# Designing a minibinder against archaeal transcription factor E

The target was transcription factor E from Archaea, possibly a single domain of it.

Target sequence: MAVIEEVIHRAYLNKLVGEEGLRIVECIPEEEITDERLAELTGISLNTVRRTLYLLYEHRLAIYRRKRDPDSGWLTYLWQLCPENFDKALQSEAKRLLRKLEERLAYEKENIFYACTEGCARFIFDEASDANFVCPFCQGSLEYMENAKVVEAIERQITDLKACV

The starting design was a helical minibinder of 65 residues: DIAERFLRQYEYAARTGDEREVFAFLAKFYEEARRRGNPKLALMILLLRDFFLDEIEERRRRRRR

A model of the two together, with the target as the first chain:
Amino acid sequence: MAVIEEVIHRAYLNKLVGEEGLRIVECIPEEEITDERLAELTGISLNTVRRTLYLLYEHRLAIYRRKRDPDSGWLTYLWQLCPENFDKALQSEAKRLLRKLEERLAYEKENIFYACTEGCARFIFDEASDANFVCPFCQGSLEYMENAKVVEAIERQITDLKACV
Amino acid sequence: DIAERFLRQYEYAARTGDEREVFAFLAKFYEEARRRGNPKLALMILLLRDFFLDEIEERRRRRRR
């Protein structure tokens, strides 16, 4: 179970910050670190490191504090991850997915679908009618296509997501 | 352990890069996780599918540019 959570966290981070950003995140230590030190450790440009940290901050996955150098008086930004917020981020993604599935379910229930025997695509009635019931891809006849199994699958998924939110 | 079987087969499916096979694999394991009463795994599979769909849509946007 812990290994599957690591897979999910990596997939979420890859979505959020990209493959290069994920390499940056994986190099962030438990203690505070500067963006410059992180660029040094990863070999990735400072601009990319900063952009990655800002994206994490926007999503509450990282925080920073400012520190004044007692000798120079210059401000330094010290960054750290907020790993405790990953579960909240995944819960937010689950709520977003639930809304997507509810919209998809409504669409599936309110339309009648047609498809060719080759399975090129699905068409709603207005689309099929506009095409004179001829598939624009294979030129085959568009025939009524039952979607009850699709509806049932989406309903199961919605039930599962609601149990987790 | 269904989670271990999922992880081994997911790594293989993802490495091939065939979108259709990845979706079929995710659908298969989602239904099995439900059947075995593992709601946490089922949820994680749904999230993985959603993240993968987002990646495909992002790739399509880049091609249109």
């Amino acid at each position: 179970m812990a290994v599957i959570e690591e897979v999910i966290h990596r997939a979420y981070l890859n979505k959020l910050v990209g493959e290069e950003g994920l390499r940056i995140v994986e190099c962030i230590p438990e203690e505070e670190i500067t963006d410059e030190r992180l660029a040094e450790l990863t070999g990735i440009s400072l601009n990319t490191v900063r952009r990655t940290l800002y994206l994490l901050y926007e999503h509450r996955l990282a925080i920073y504090r400012r520190k004044r150098d007692p000798d120079s008086g210059w401000l330094t930004y010290l960054w750290q991850l907020c790993p405790e917020n990953f579960d909240k981020a995944l819960q937010s993604e689950a709520k977003r997915l639930l809304r997507k599935l509810e919209e998809r379910l409504a669409y599936e229930k309110e339309n009648i679908f047609y498809a060719c025997t080759e399975g090129c695509a699905r068409f709603i009635f207005d689309e099929a009618s506009d095409a004179n019931f001829v598939c624009p891809f294979c030129q085959g006849s568009l025939e009524y296509m039952e979607n009850a199994k699709v509806v049932e699958a989406i309903e199961r998924q919605i039930t599962d997501l609601k149990a987790c939110v | 352990d269904i989670a271990e079987r999922f992880l081994r087969q997911y790594e293989y499916a993802a490495r091939t890069g065939d979108e259709r096979e990845v979706f079929a694999f995710l659908a298969k394991f989602y239904e099995e996780a439900r059947r075995r009463g593992n709601p946490k795994l089922a949820l994680m599979i749904l999230l993985l599918r959603d993240f993968f769909l987002d990646e495909i849509e992002e790739r399509r946007r880049r091609r249109r540019r």

The target's site was helical, combining a hydrophobic surface (including I4, V7, I8, L97 and L161) with charged and polar residues (including K15, K100, R156, Q157 and D160). All structures and outcomes here are predictions from a model, and none was verified by measurement.

## 1. Positions 14, 44 and 54

The first design combined A to Y at position 14, M to Y at position 44 and D to E at position 54. Predicted affinity increased, making it the current lead. Y14 only grazed the target's N14, while Y44 covered the target's I4, E5 and I8, as methionine had. The longer E54 kept salt bridges to the target's K15 and K100 and added R96, despite nearing the like-charged E93. Better charge pairing may have helped, but no mutation was tested alone.

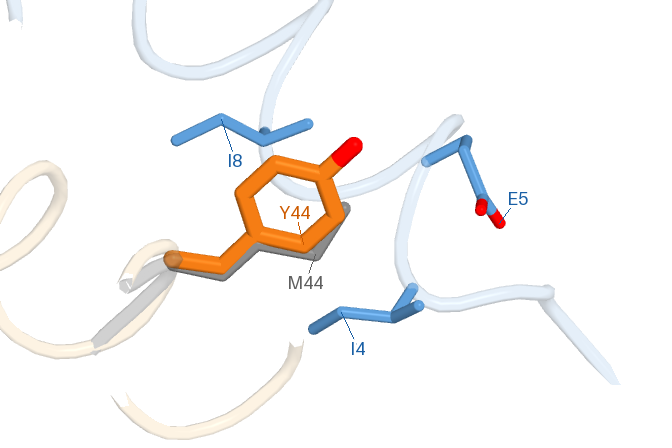
M to Y at binder position 44, with the old side chain gray, the new one orange, and target I4, E5 and I8 blue. These views use one predicted model apiece and draw its polar contacts as dashes; the text follows the consensus of the predictions, so the two can differ.

## 2. Positions 30, 39 and 49

Y to H at position 30, P to I at position 39 and R to L at position 49 together scored far below the current lead. H30 still hydrogen-bonded to the target's D160 but lacked tyrosine's packing against Q157 and D160. L49 could not form arginine's hydrogen bond to the target's Q157, and position 39 stayed peripheral. Lost aromatic packing was one plausible cause.

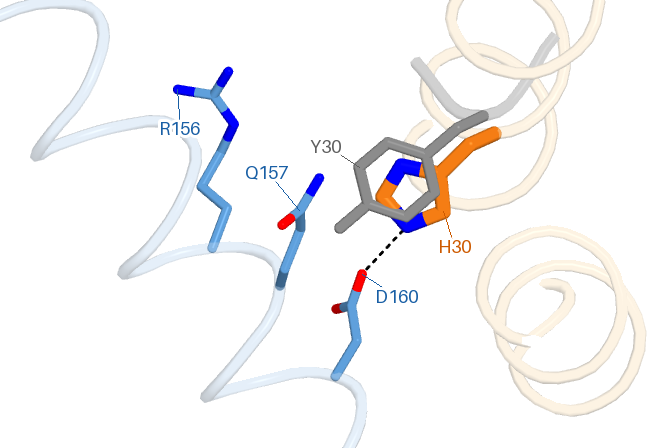
Y to H at binder position 30, beside target R156, Q157 and D160.

## 3. Positions 44, 50 and 54

Y to E at position 44, D to N at position 50 and E to K at position 54 were predicted to be damaging in combination. E44 placed a charge against the target's I4 and I8 and lost contact with E5. Neutral N50 traded salt bridges to the target's R96 and K100 for a hydrogen bond to K100. K54 lost its predecessor's salt bridges altogether. This basic patch appeared to prefer acidic partners.

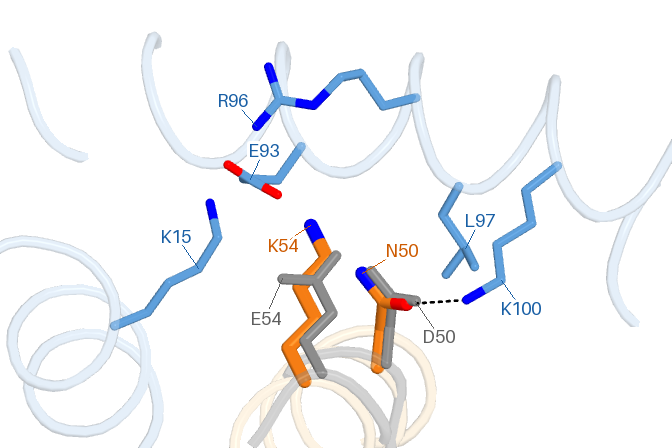
D to N at binder position 50 and E to K at position 54, with target K15, E93, R96, L97 and K100.

## 4. Position 7

L to A at position 7 was computed to be favorable, and this design became the current lead, retaining Y14, Y44 and E54. Leucine had touched the target's V3, I4 and V7, whereas alanine reached only V3. Elsewhere, binder A3 met the target's I4, and binder L47 shifted from I8 to L90. The smaller side chain may have let the helices settle together more comfortably.

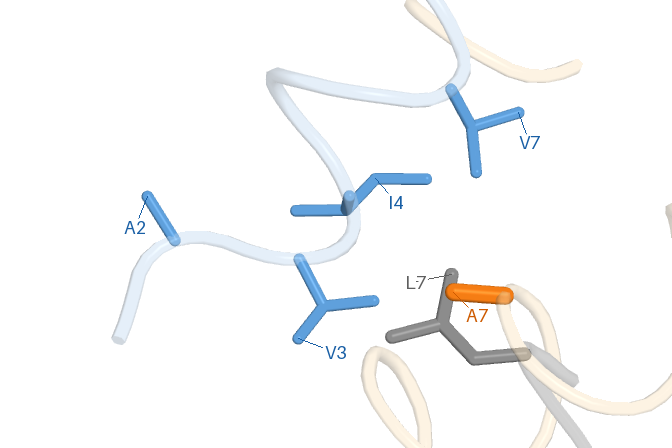
L to A at binder position 7, near target A2, V3, I4 and V7.

## 5. Positions 40, 46 and 47

With K to Y at position 40, L to E at position 46 and L to M at position 47, predicted affinity decreased sharply. The model could not place this binder reliably, so its contacts were unknown. In the current lead, K40 paired with the target's E5, L46 lay against Q157 and L161, and L47 against L90, E93 and A94. Putting a charge on that hydrophobic face was a possible cause.

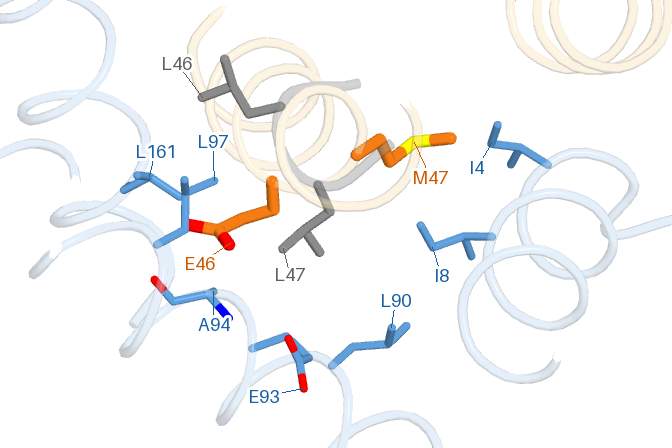
L to E at binder position 46 and L to M at position 47, overlaid on the earlier pose, with target I4, I8, L90, E93, A94, L97 and L161.

## 6. Position 65

R to Q at position 65 left predicted affinity essentially unchanged. Neither side chain at the binder's C terminus held a contact with the target, and the current lead stood.

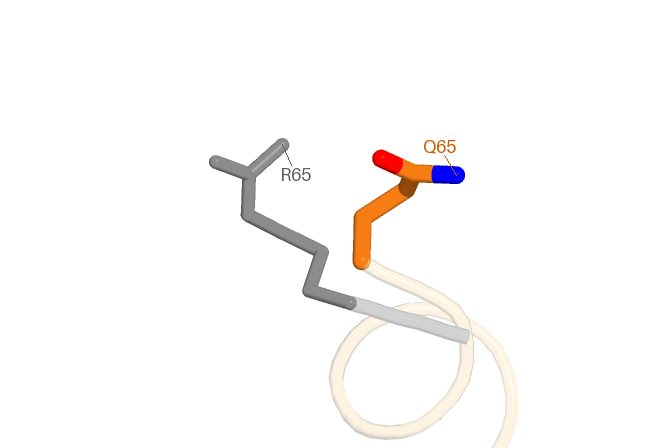
R to Q at binder position 65, with no target residue close enough to show.

## 7. Position 42

A to V at position 42 was predicted to be tolerated. In the binder's third helix, valine rested against the target's D160, which alanine had only brushed, and binder D50 gained a salt bridge to R96. These contacts brought no clear benefit, so the mutation was not kept.

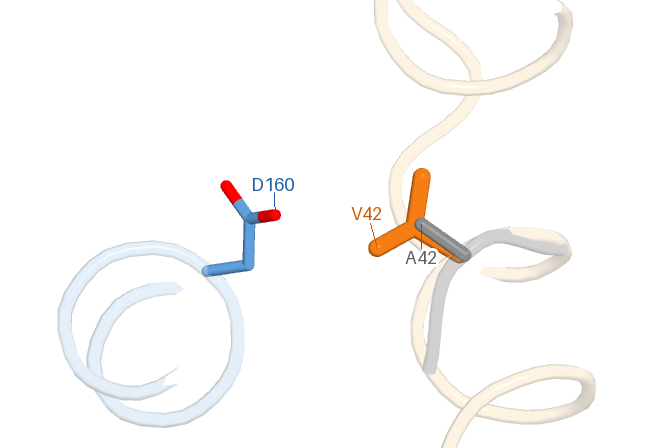
A to V at binder position 42, next to target D160.

## 8. Position 63

R to A at position 63 scored about level with the current lead and was not adopted. Both side chains, near the end of the third helix, lay outside the interface.

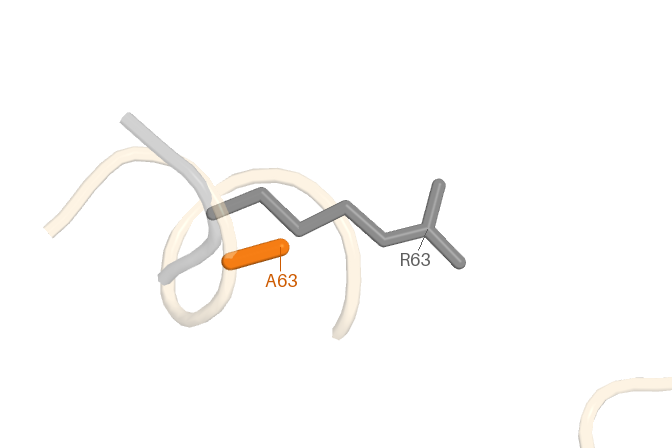
R to A at binder position 63, with no target residue in range.

## 9. Positions 38, 41 and 42

N to D at position 38, L to A at position 41 and A to V at position 42 were together predicted to destabilize the complex. D38, in a loop, just reached the target's M1. A41 touched M1 but gave up leucine's contact with I4, and binder A3 also left I4. V42 again met the target's D160. Since V42 alone had been neutral, the other mutations were likelier causes, perhaps by uncovering I4.

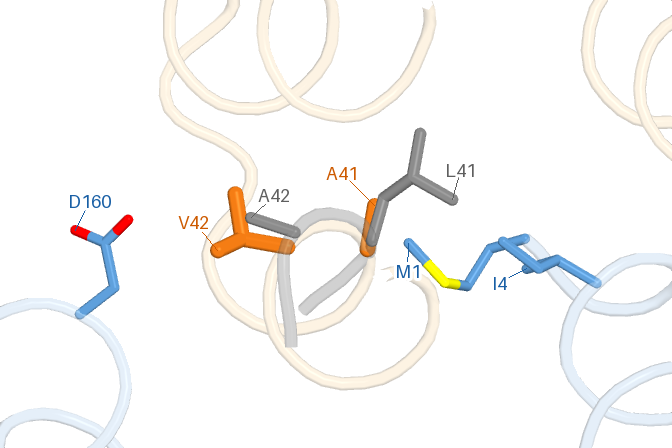
L to A at binder position 41 and A to V at position 42, with target M1, I4 and D160.

## 10. Positions 3, 12 and 25

A to G at position 3, Y to R at position 12 and F to A at position 25 made little difference to predicted affinity and were set aside. G3 loosened the contact with the target's I4, while positions 12 and 25 remained outside the interface. Binder A7 and K40 lost their contacts, but binder E11 picked up the target's V7 and R10, possibly compensating.

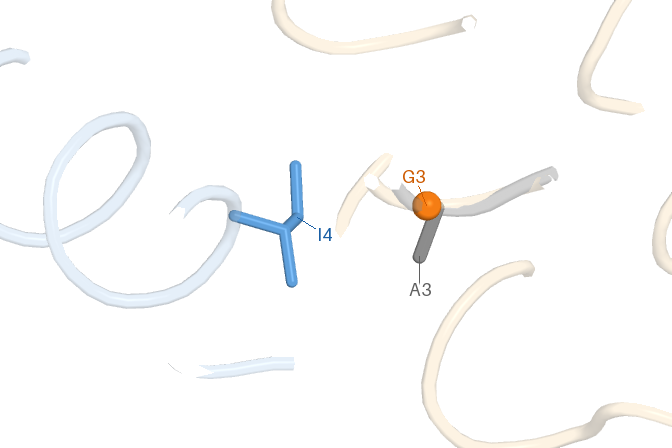
A to G at binder position 3, beside target I4.

## 11. Position 2

I to F at position 2 was computed to be neutral, leaving the current lead in place. Neither residue engaged the target from the start of the first helix, although binder E11 gained contact with the target's V7.

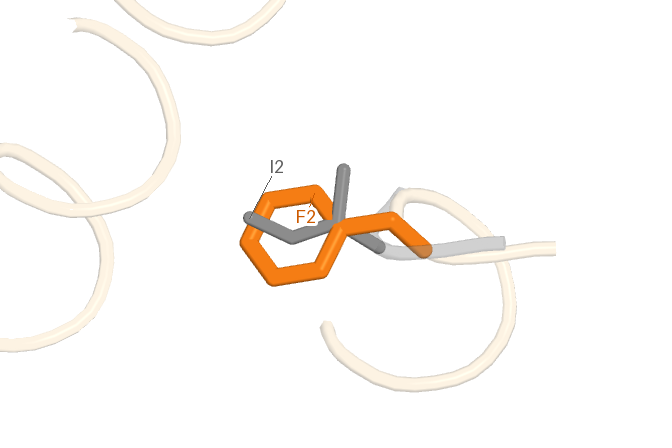
I to F at binder position 2, with no target residue near enough to draw.

## 12. Position 34

R to Q at position 34 decreased predicted affinity. From the second helix, arginine had lain against the target's R156 and D160 and formed a salt bridge with D160. The shorter, uncharged glutamine held neither contact, and new salt bridges from binder E11 and K40 did not make up the difference. Arginine's reach and charge apparently outweighed any repulsion from R156.

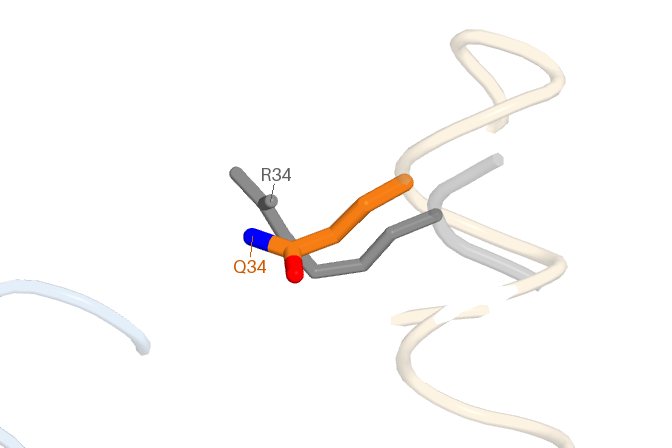
R to Q at binder position 34, with the old binder overlaid on the new pose and no target residue close enough to show.

## 13. Positions 46, 49 and 51

The design with L to F at position 46, R to Q at position 49 and F to W at position 51 scored below the current lead. F46 additionally reached the target's L97 and D160, W51 added L90 and a hydrogen bond to E93, and Q49 lost the bond to Q157. Meanwhile, binder Y30, L47 and L48 each lost some packing, suggesting that the bulkier rings disturbed their neighbors' fit.

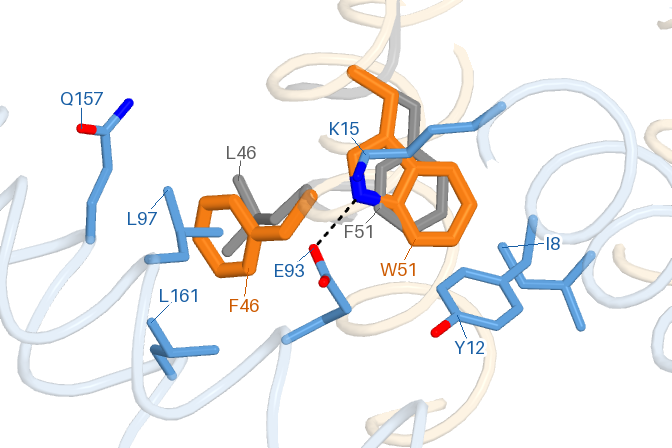
L to F at binder position 46 and F to W at position 51, with target I8, Y12, K15, E93, L97, Q157 and L161.

## 14. Positions 7, 39 and 46

A to I at position 7, P to A at position 39 and L to T at position 46 were computed to be unfavorable as a set. I7 spread across the target's A2, V3, I4 and V7, restoring bulk where alanine had outscored leucine. The small, polar T46 left the target's Q157 and L161 and only skimmed L97, while A39 stayed marginal. Crowding at 7 or a gap at 46 could have contributed.

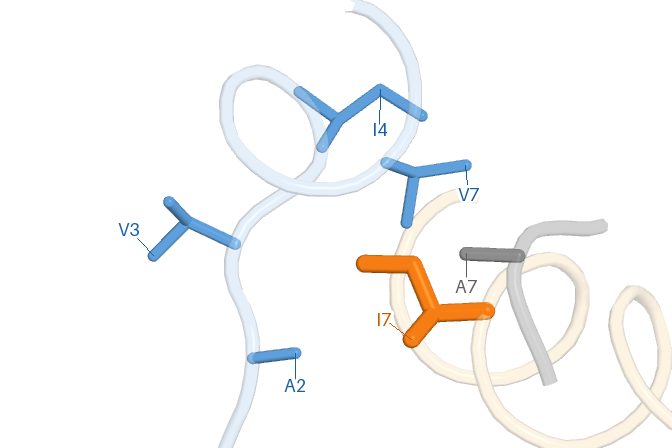
A to I at binder position 7, against target A2, V3, I4 and V7.

## 15. Position 1

Predicted affinity held steady with D to S at position 1, which was not carried forward. The binder's N-terminal residue made no lasting contact with the target in either form.

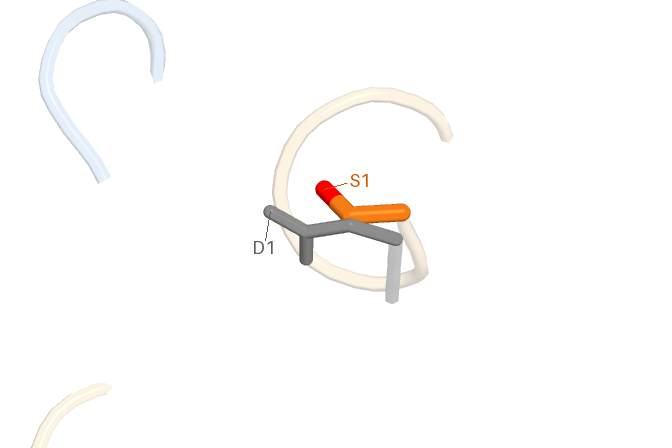
D to S at binder position 1, with no target residue within drawing range.

## 16. Position 49

R to M at position 49 was predicted to be tolerated but offered no gain. Methionine lost the hydrogen bond to the target's Q157, and binder L48 slipped off V7. That bond therefore seemed dispensable, and its loss alone was unlikely to explain designs 2 and 13.

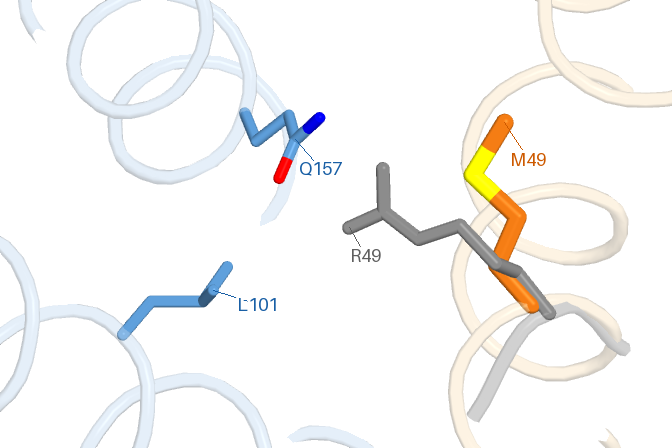
R to M at binder position 49, near target L101 and Q157.

## What the predictions favored

Design 4 was the best overall, differing from the start by A7, Y14, Y44 and E54.

Final sequence: DIAERFARQYEYAYRTGDEREVFAFLAKFYEEARRRGNPKLALYILLLRDFFLEEIEERRRRRRR

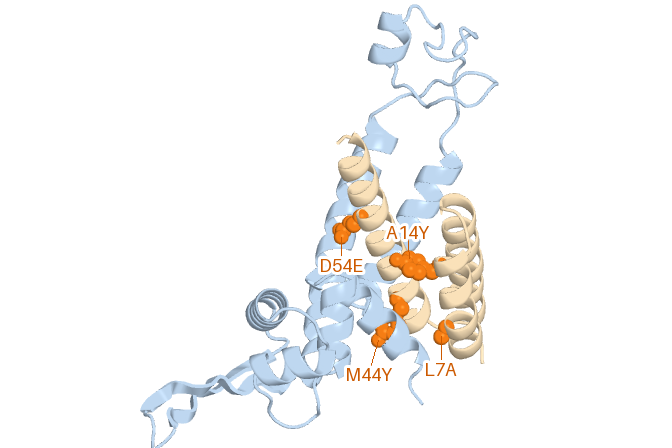
The final complex, with the target pale blue, the binder pale orange and the mutated side chains as orange spheres.

The predictions favored a hydrophobic face on the binder's third helix. L41, Y44 and L48 covered the target's I4, V7 and I8, L46 met L161, L47 met L90 and A94, and F51 lay against A11 and Y12. Around this face, they favored acidic binder residues at 50 and 54 for the target's basic patch, and Y30 and R34 opposite D160. Single mutations supported only two of these design preferences directly: a small residue at binder position 7 and arginine at 34. The rest were inferred from contacts and combined mutations.

The results argued against putting charges at binder positions 44 or 46, reversing the charge at 54, shrinking 41 or 46, or enlarging 46 and 51 together. The binder's termini and position 49 offered latitude, and extra contacts alone did not reliably raise predicted affinity.